# Reading a binder interface on an SprT-like protein

## The target and its site

The target is an SprT-like domain-containing protein from Sphingobacteriales, and the sequence shown may be only one domain of it. The structures and the outcomes described here are all computed; no measurement stands behind any of them.

Target sequence: MRKQPAKMVKPANPKMDKTLKQKYKEDFAALTTLVNSFDPCGLIGSGAPPDEYDCLTHKLLSAVYNKKTLQELKDLVLHELTHHFAVLPDTATLEEPVKSRFYNNLNNLLAALENKFY

The site mixes several surfaces. Target residues C41 and L43 offer a nonpolar patch, with the loop residues F85, A86 and V87 nearby. D51 and E52 add negative charge, while R101 adds positive charge beside P97 and V98.

The binder is a minibinder of 83 residues. Its strands cover the middle of the site, and the loop holding P14 and E15 reaches towards R101.

Starting design: SHWRNREVRVNFAPEAPEVSPEVQEKIIEEVIRRLDEDKEFERKFLKNKSVLVDIRVDGKRVRARVHLLKRGSIVIIVIKIIN

Modelled complex:
């Protein structure tokens, strides 16, 4: 069952919203760890800086805050990897063993997201 | 060209065979040549920050993904080598 999206409320007074900024920072750091462990382009394993996936991490965290389902998070990741990162132009064309490894890693990411944020 | 001055690393997908440093240098040179000489390839690379490429090195077909990192270095991930 889909939940209505929830948007983070903009602060009316920046001092009063320090707790929300700290929560976002902590959640972003936690999600960065999960996305970097997923490492879908092999960039972190190749020595790239840990912020190379920040655009994906931002989109995933926004989706988490908007209470998207795990299926919607999966679809988001597949869309970004197909269209933004040019990793998977069509997941239907993946061959074994690459296909199984990719989906196992994606399922591990989704399980970690569920455990941490849901 | 400004591509020739970039830091470039080569790594390998788990399923890809690793090749010698000499072959890695040839892969780098062929990717850089393509960026210098193929304006459409360069345009896609700059727009998307990554691009799939098929190149020929030592008579073999190499499929790779080329990434432009946020700080301007390049990572080449070798995906497949076909004799």
């Amino acid at each position: 069952m889909r939940k209505q999206p929830a948007k983070m409320v903009k602060p009316a007074n920046p001092k009063m919203d320090k707790t929300l900024k700290q929560k976002y920072k902590e959640d972003f750091a936690a999600l960065t760890t999960l996305v970097n462990s997923f490492d879908p382009c092999g960039l972190i394993g190749s020595g790239a800086p840990p912020d190379e996936y920040d655009c994906l991490t931002h989109k995933l965290l926004s989706a988490v805050y908007n209470k998207k389902t795990l299926q919607e998070l999966k679809d988001l990741v597949l869309h970004e990897l197909t269209h933004h990162f040019a990793v998977l132009p069509d997941t239907a064309t993946l061959e074994e063993p690459v296909k199984s490894r990719f989906y196992n890693n994606l399922n591990n990411l989704l399980a970690a997201l569920e455990n941490k944020f849901y | 060209s400004h591509w020739r001055n970039r830091e470039v690393r080569v790594n390998f997908a788990p399923e890809a065979p690793e090749v010698s440093p000499e072959v890695q240098e040839k892969i780098i040179e062929e990717v850089i040549r393509r960026l210098d000489e193929d304006k459409e390839f360069e345009r896609k690379f700059l727009k998307n920050k990554s691009v799939l490429v098929d190149i020929r090195v030592d008579g073999k077909r190499v499929r790779a993904r080329v990434h432009l990192l946020k700080r301007g270095s390049i990572v080449i991930i070798v995906i497949k080598i076909i004799n």

## H67F + V75I + I77R

What happens when three strand residues change together? In the starting design, H67 on strand 3 packs against the target's C41 and L43. On strand 4, V75 packs against L43, and I77 only grazes C41, G42 and S46.

Prediction: The variant is predicted to bind more weakly, so the starting design remains the best design so far. F67 keeps both of H67's contacts and adds V87, I75 still meets L43, and R77 has only slight contact. R65 trades its hydrogen bond to the backbone of C41 for ones to A86 and V87. These contacts do not clearly explain the loss, and the three substitutions cannot be separated.

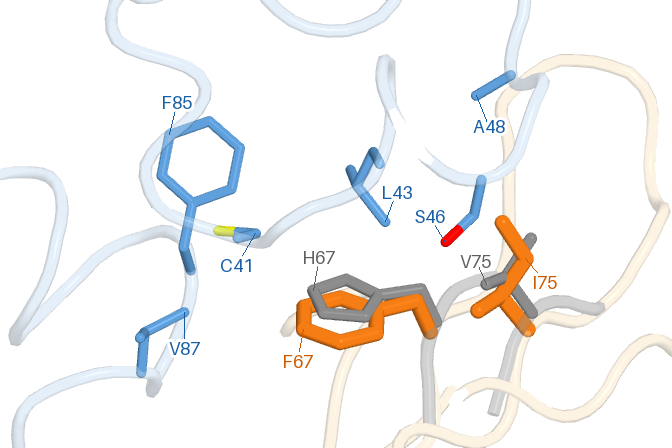
Close-up of H67F and V75I, with the old side chains gray, the new ones orange, and target residues C41, L43, S46, A48, F85 and V87 blue. In every panel, a dashed line is a polar contact in that particular model; the text counts only contacts that most of the models share.

## E15L + L69F

Can both positions take a larger or greasier side chain? Loop residue E15 packs on the target's P97 and V98 and forms a salt bridge with R101. L69, on strand 3, packs against L43, A48 and E52.

Prediction: This pair is expected to reduce affinity greatly, and it is set aside. The model finds no placement it can trust, so no new contacts can be read. One likely factor is that L15 has no charge with which to pair with R101, though F69 may share the blame.

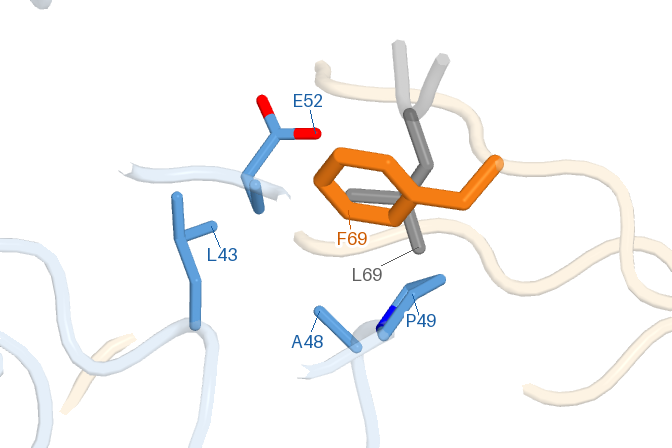
Close-up of L69F, with target residues L43, A48, P49 and E52 drawn.

## N48H + L69D + R71G

How much does the interface depend on L69 and its neighbour R71? L69 has the contacts just described. R71 packs on the target's P49 and forms a salt bridge with D51, while N48 on helix 2 brushes H84.

Prediction: The modelled interface deteriorates severely, and the best design so far is unchanged. No dependable pose emerges. D69 probably suits this spot badly, since it puts a negative charge where a nonpolar side chain sat, close to the target's acidic E52. The effects of H48 and G71 remain mixed in.

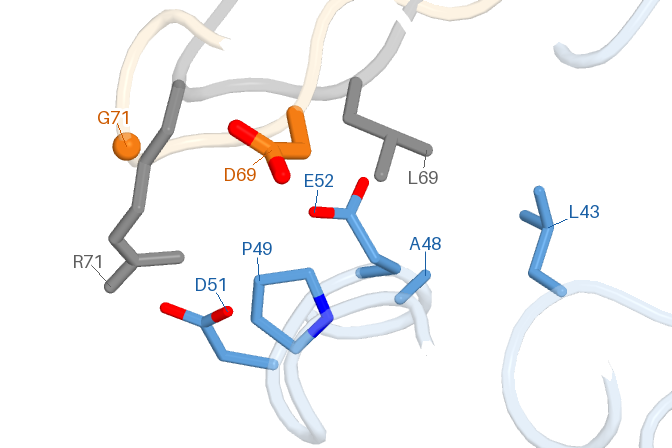
Close-up of L69D and R71G, with target residues L43, A48, P49, D51 and E52 drawn.

## R56E + I82V

Do substitutions matter where the binder does not meet the target? R56 on strand 2 and I82 on strand 4 both lack steady target contacts.

Prediction: Affinity is expected to stay about the same, and the variant is not carried forward. E56 and V82 make no steady contact either. Even a reversed charge probably matters little when it sits away from the interface.

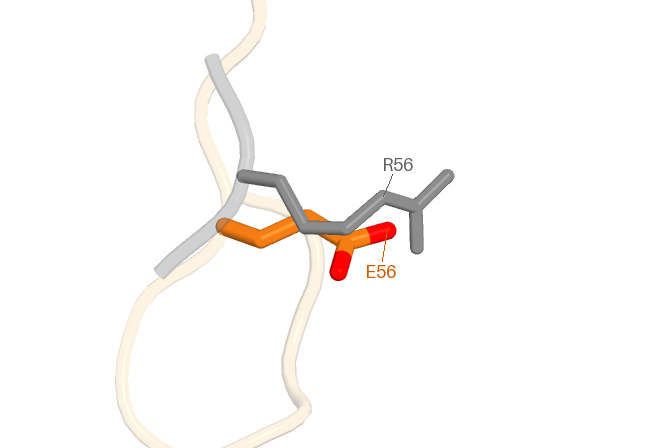
Close-up of R56E, where no target residue is close enough to be drawn.

## L52K + R65A + K70H

What if three contacting residues change at once? L52 packs on the target's P89. R65 hydrogen-bonds to the backbone of C41 and packs on C41, A86 and V87. K70 forms a salt bridge with D51, and its side chain and backbone hydrogen-bond to the backbone of D51 and to E52, respectively.

Prediction: The variant is predicted to bind far more weakly, leaving the best design so far in place. Its pose is too uncertain to show what replaces the old contacts. A65 is small and uncharged, so it likely cannot do R65's work, but K52 and H70 may contribute as well.

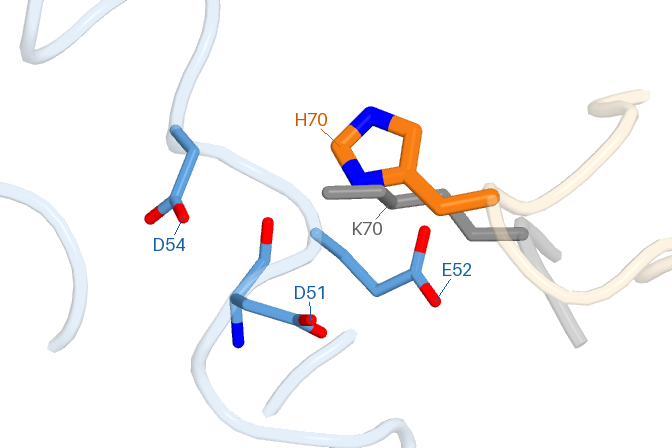
Close-up of K70H, with target residues D51, E52 and D54 drawn.

## S50D + L69H + K80E

Can this part of the binder accept more polar and acidic side chains? S50 hydrogen-bonds to the backbone of the target's F85, L69 packs on L43, A48 and E52, and K80 has a marginal contact with E95.

Prediction: These substitutions are expected to hurt badly, and none is kept. The model offers no reliable arrangement. H69 is more polar than leucine and so probably a poorer partner for L43, but the trio does not show which change matters most.

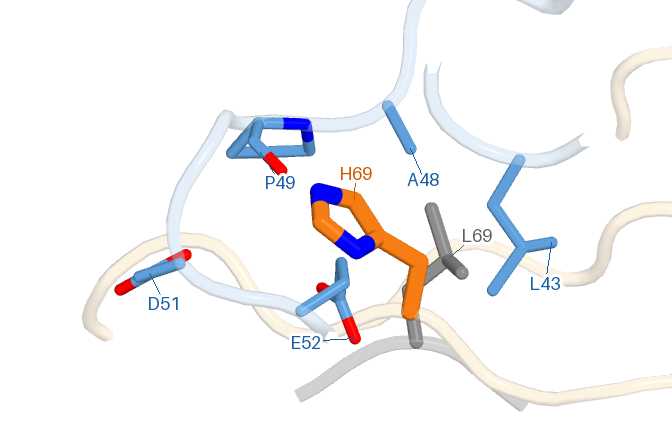
Close-up of L69H, the variant laid onto the earlier design's pose, with target residues L43, A48, P49, D51 and E52 drawn.

## N11S

Is a shorter polar side chain enough on strand 1? N11 both hydrogen-bonds to and packs on the target's S46.

Prediction: The substitution is expected to enhance affinity, and N11S becomes the best design so far. S11 keeps the hydrogen bond to S46 but not the packing. Elsewhere, I77 now packs on G42, while V75 loses L43. Serine's smaller size may simply fit better here, although the contact changes alone do not settle the matter.

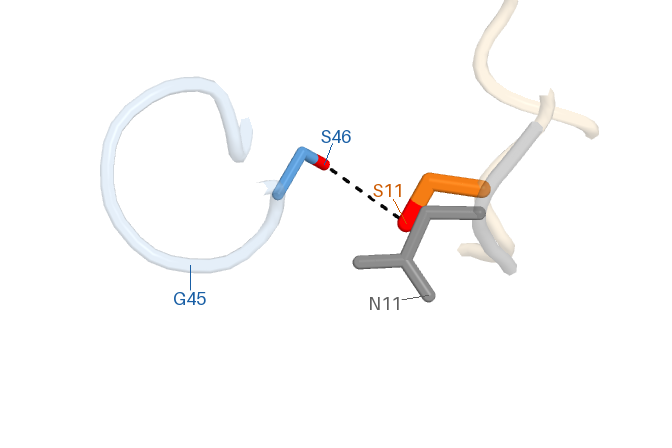
Close-up of N11S, with target residues G45 and S46 drawn.

## R65E

What does reversing the charge at position 65 do by itself? R65 still hydrogen-bonds to the backbone of the target's C41 and packs on C41, A86 and V87.

Prediction: This single change is predicted to weaken binding greatly, so N11S stays the best design so far. No trustworthy pose is found. E65 is shorter and oppositely charged, so it probably cannot replace the arginine's contacts. Here the loss belongs to one substitution.

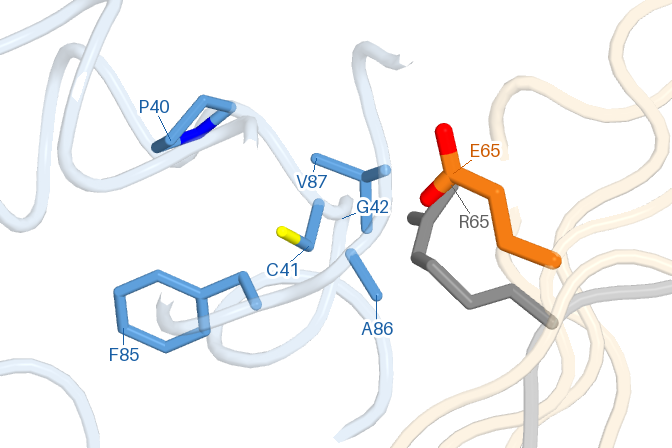
Close-up of R65E, with target residues P40, C41, G42, F85, A86 and V87 drawn.

## E15Y + S50Y + L69E

Could tyrosines find new partners at two positions while L69 becomes acidic? E15 pairs with the target's R101 and packs on P97 and V98. S50 hydrogen-bonds to the backbone of F85 and packs on it, and L69 packs on A48 and E52.

Prediction: The modelled interface becomes much worse, and the variant is dropped. The binder shifts on the target. Y15 gains contacts with P40, R101, F102 and N105, including a hydrogen bond to N105, and Y50 hydrogen-bonds to the backbone of H84. E69, however, lies near E52, and that like-charge repulsion is one plausible cost.

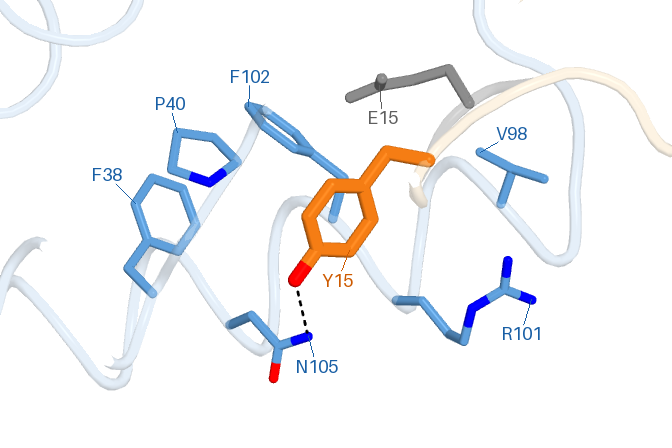
Close-up of E15Y, the old binder laid onto the new pose, with target residues F38, P40, V98, R101, F102 and N105 drawn.

## I77R

Can a long, charged residue replace I77 on its own? In the best design so far, I77 packs on the target's G42.

Prediction: Little change in affinity is expected, and the design is not updated. R77 also packs on G42. S11, N48 and L69 gain packing on S46, A86 and L43, but S50 loses its packing on F85, and R65 loses its contacts with C41. Such gains and losses may roughly cancel.

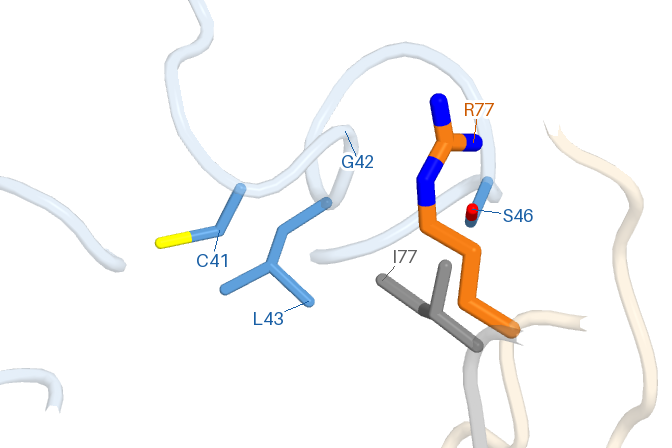
Close-up of I77R, with target residues C41, G42, L43 and S46 drawn.

## E15R + V51I

What if the charge at position 15 is reversed? E15 holds its salt bridge with the target's R101 and packs on P97 and V98. V51, on strand 2, lies at the edge of contact with A86.

Prediction: The pair is predicted to bind far more weakly, and N11S is retained. The binder's placement cannot be modelled with confidence. R15 would bring positive charge towards the positive R101, a likely source of repulsion, though V51I was changed too.

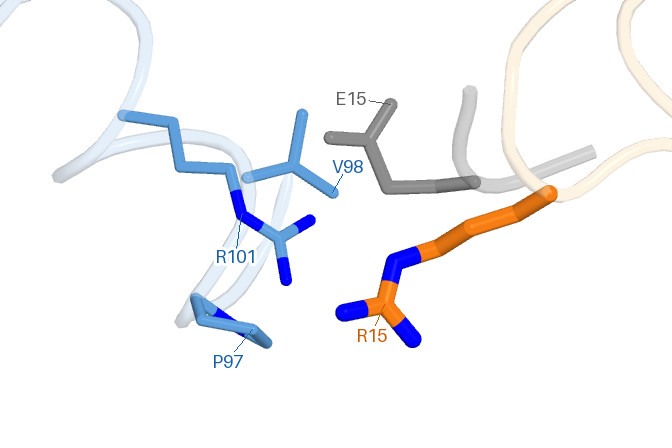
Close-up of E15R, with target residues P97, V98 and R101 drawn.

## P14A + E15I + L69R

How does the site respond when the loop and strand 3 change together? P14 packs on the target's R101, E15 forms its salt bridge there and packs on P97 and V98, and L69 packs on A48 and E52.

Prediction: A large loss of affinity is expected, and the best design so far stands. No settled pose supports new contacts. I15 is uncharged, so it likely gives up the pairing with R101; the shares of A14 and R69 are unknown.

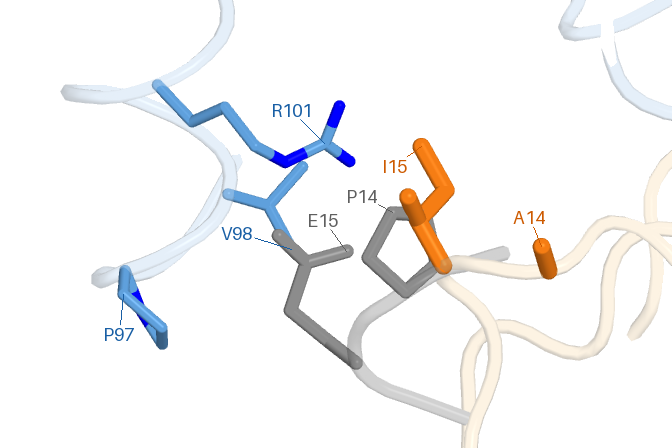
Close-up of E15I and P14A, the variant laid onto the earlier design's pose, with target residues P97, V98 and R101 drawn.

## H67F + I79Q

Does F67 fare differently in new company? H67 packs on the target's C41 and L43, and I79 on strand 4 has no steady contact.

Prediction: The pair is predicted to bind more tightly, and both substitutions are carried forward with N11S. F67 touches C41, L43 and V87, while Q79 still has no steady partner. V75 regains L43, and R65 now hydrogen-bonds to the backbone of A86 rather than C41. The nonpolar ring probably suits its nonpolar neighbours, but Q79's share is not isolated.

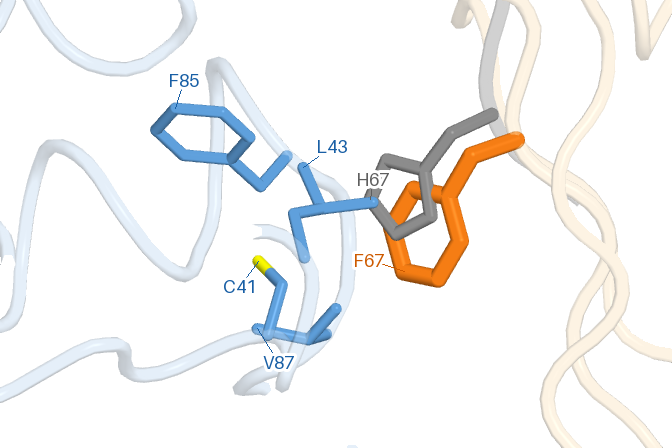
Close-up of H67F, with target residues C41, L43, F85 and V87 drawn.

## I77R beside F67 and Q79

Does the updated background change the answer at position 77? I77 again packs on the target's G42.

Prediction: Affinity is once more expected to hold about level, so I77 stays. R77 keeps the G42 contact, and N48 gains packing on A86. With the main contact preserved, a small effect is unsurprising.

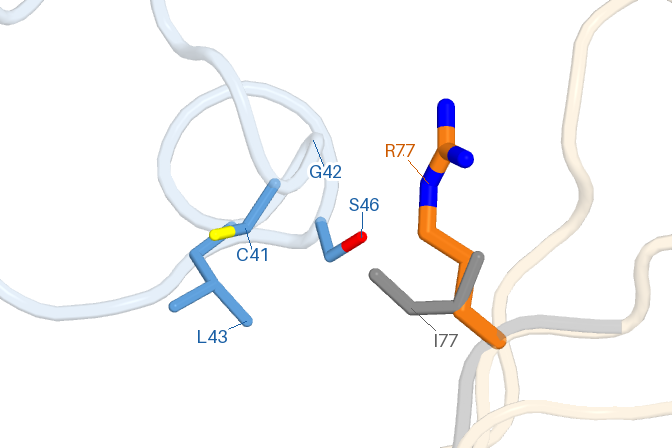
Close-up of I77R, with target residues C41, G42, L43 and S46 drawn.

## S11A + L69V

Can two contacting side chains be trimmed slightly? S11 hydrogen-bonds to and packs on the target's S46, and L69 packs on L43, A48 and E52.

Prediction: The variant is expected to hurt affinity severely, and it is rejected. A11 has only a faint contact with S46. V69 keeps A48 and E52 and gains P49, but loses L43, while K70 packs on D51. Alanine cannot supply the side-chain hydrogen bond, a likely part of the loss, but the many surviving contacts do not explain its size.

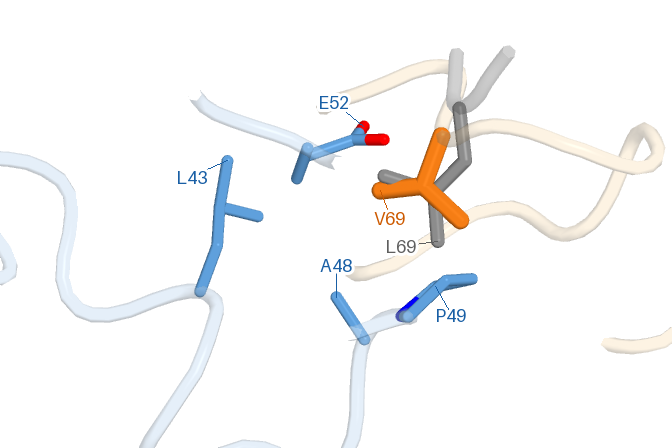
Close-up of L69V, with target residues L43, A48, P49 and E52 drawn.

## A13I + D54V + I77R

What if R77 arrives with two more nonpolar residues? I77 packs on the target's G42, while A13 in the loop and D54 on strand 2 have no steady target contact.

Prediction: The modelled interface improves, and all three substitutions are adopted. R77 packs on G42 and now hydrogen-bonds to S46. I13 lightly meets V98, and V54 has no steady contact. Elsewhere, R63 packs on T91, and Q79 hydrogen-bonds to D90 and packs on A92. The added polar contacts may help, but credit cannot be divided among the three.

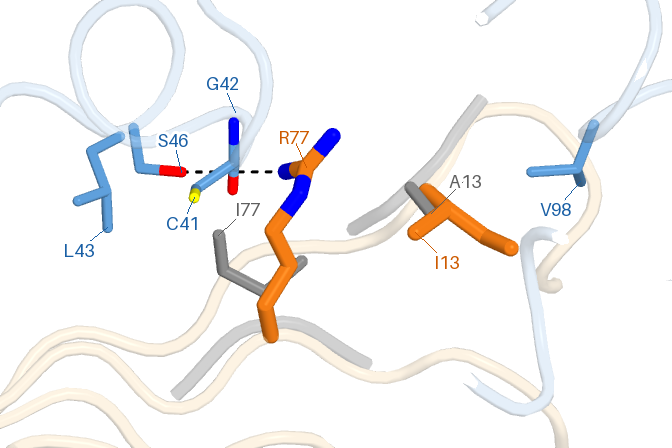
Close-up of I77R and A13I, with target residues C41, G42, L43, S46 and V98 drawn.

## The best design overall

The best design overall is this last variant, which combines N11S, H67F + I79Q and A13I + D54V + I77R. It is predicted to bind far more tightly than the starting design, with a confidently modelled interface. In it, R65 packs on the target's V87 and forms a salt bridge with D90.

Final design: SHWRNREVRVSFIPEAPEVSPEVQEKIIEEVIRRLDEDKEFERKFLKNKSVLVVIRVDGKRVRARVFLLKRGSIVIRVQKIIN

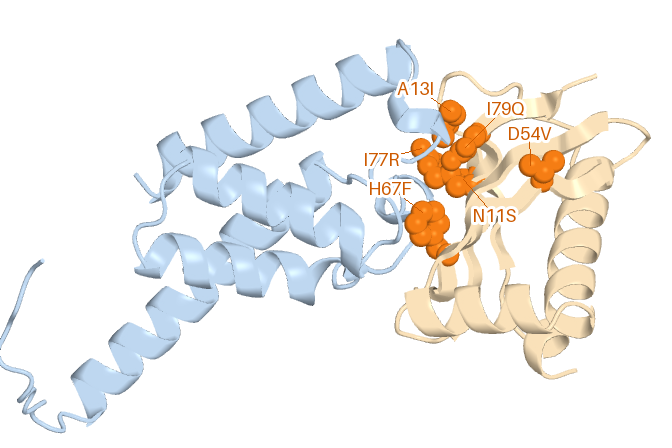
The whole final complex, with the target pale blue, the binder pale orange, and the side chains that differ from the start shown as orange spheres.

## What this target wants from a binder

The predictions favor leucine at position 69, against the target's L43, A48 and E52. Acidic, basic, aromatic and smaller nonpolar replacements all coincide with large predicted losses, though always alongside other substitutions. Glutamate at 15 likewise looks valuable for its salt bridge with R101; leucine, isoleucine, tyrosine and arginine all fare badly there, again in company.

The clearest warning concerns position 65: keep the long, positive arginine, because R65E alone is predicted to be very costly. K70 and R71 suit the acidic D51 and E52, but their separate importance is untested.

At position 11, a small side chain that can hydrogen-bond to S46 is favored. Serine alone improves the prediction, while alanine appears in a much weaker pair. Phenylalanine at 67 suits C41 and L43, but its benefit depends on company or background. Arginine at 77 is roughly neutral alone and belongs to a favorable trio.

Avoid placing acids beside E52 or positive charge beside R101, and expect little from substitutions like R56E + I82V that lie away from the target.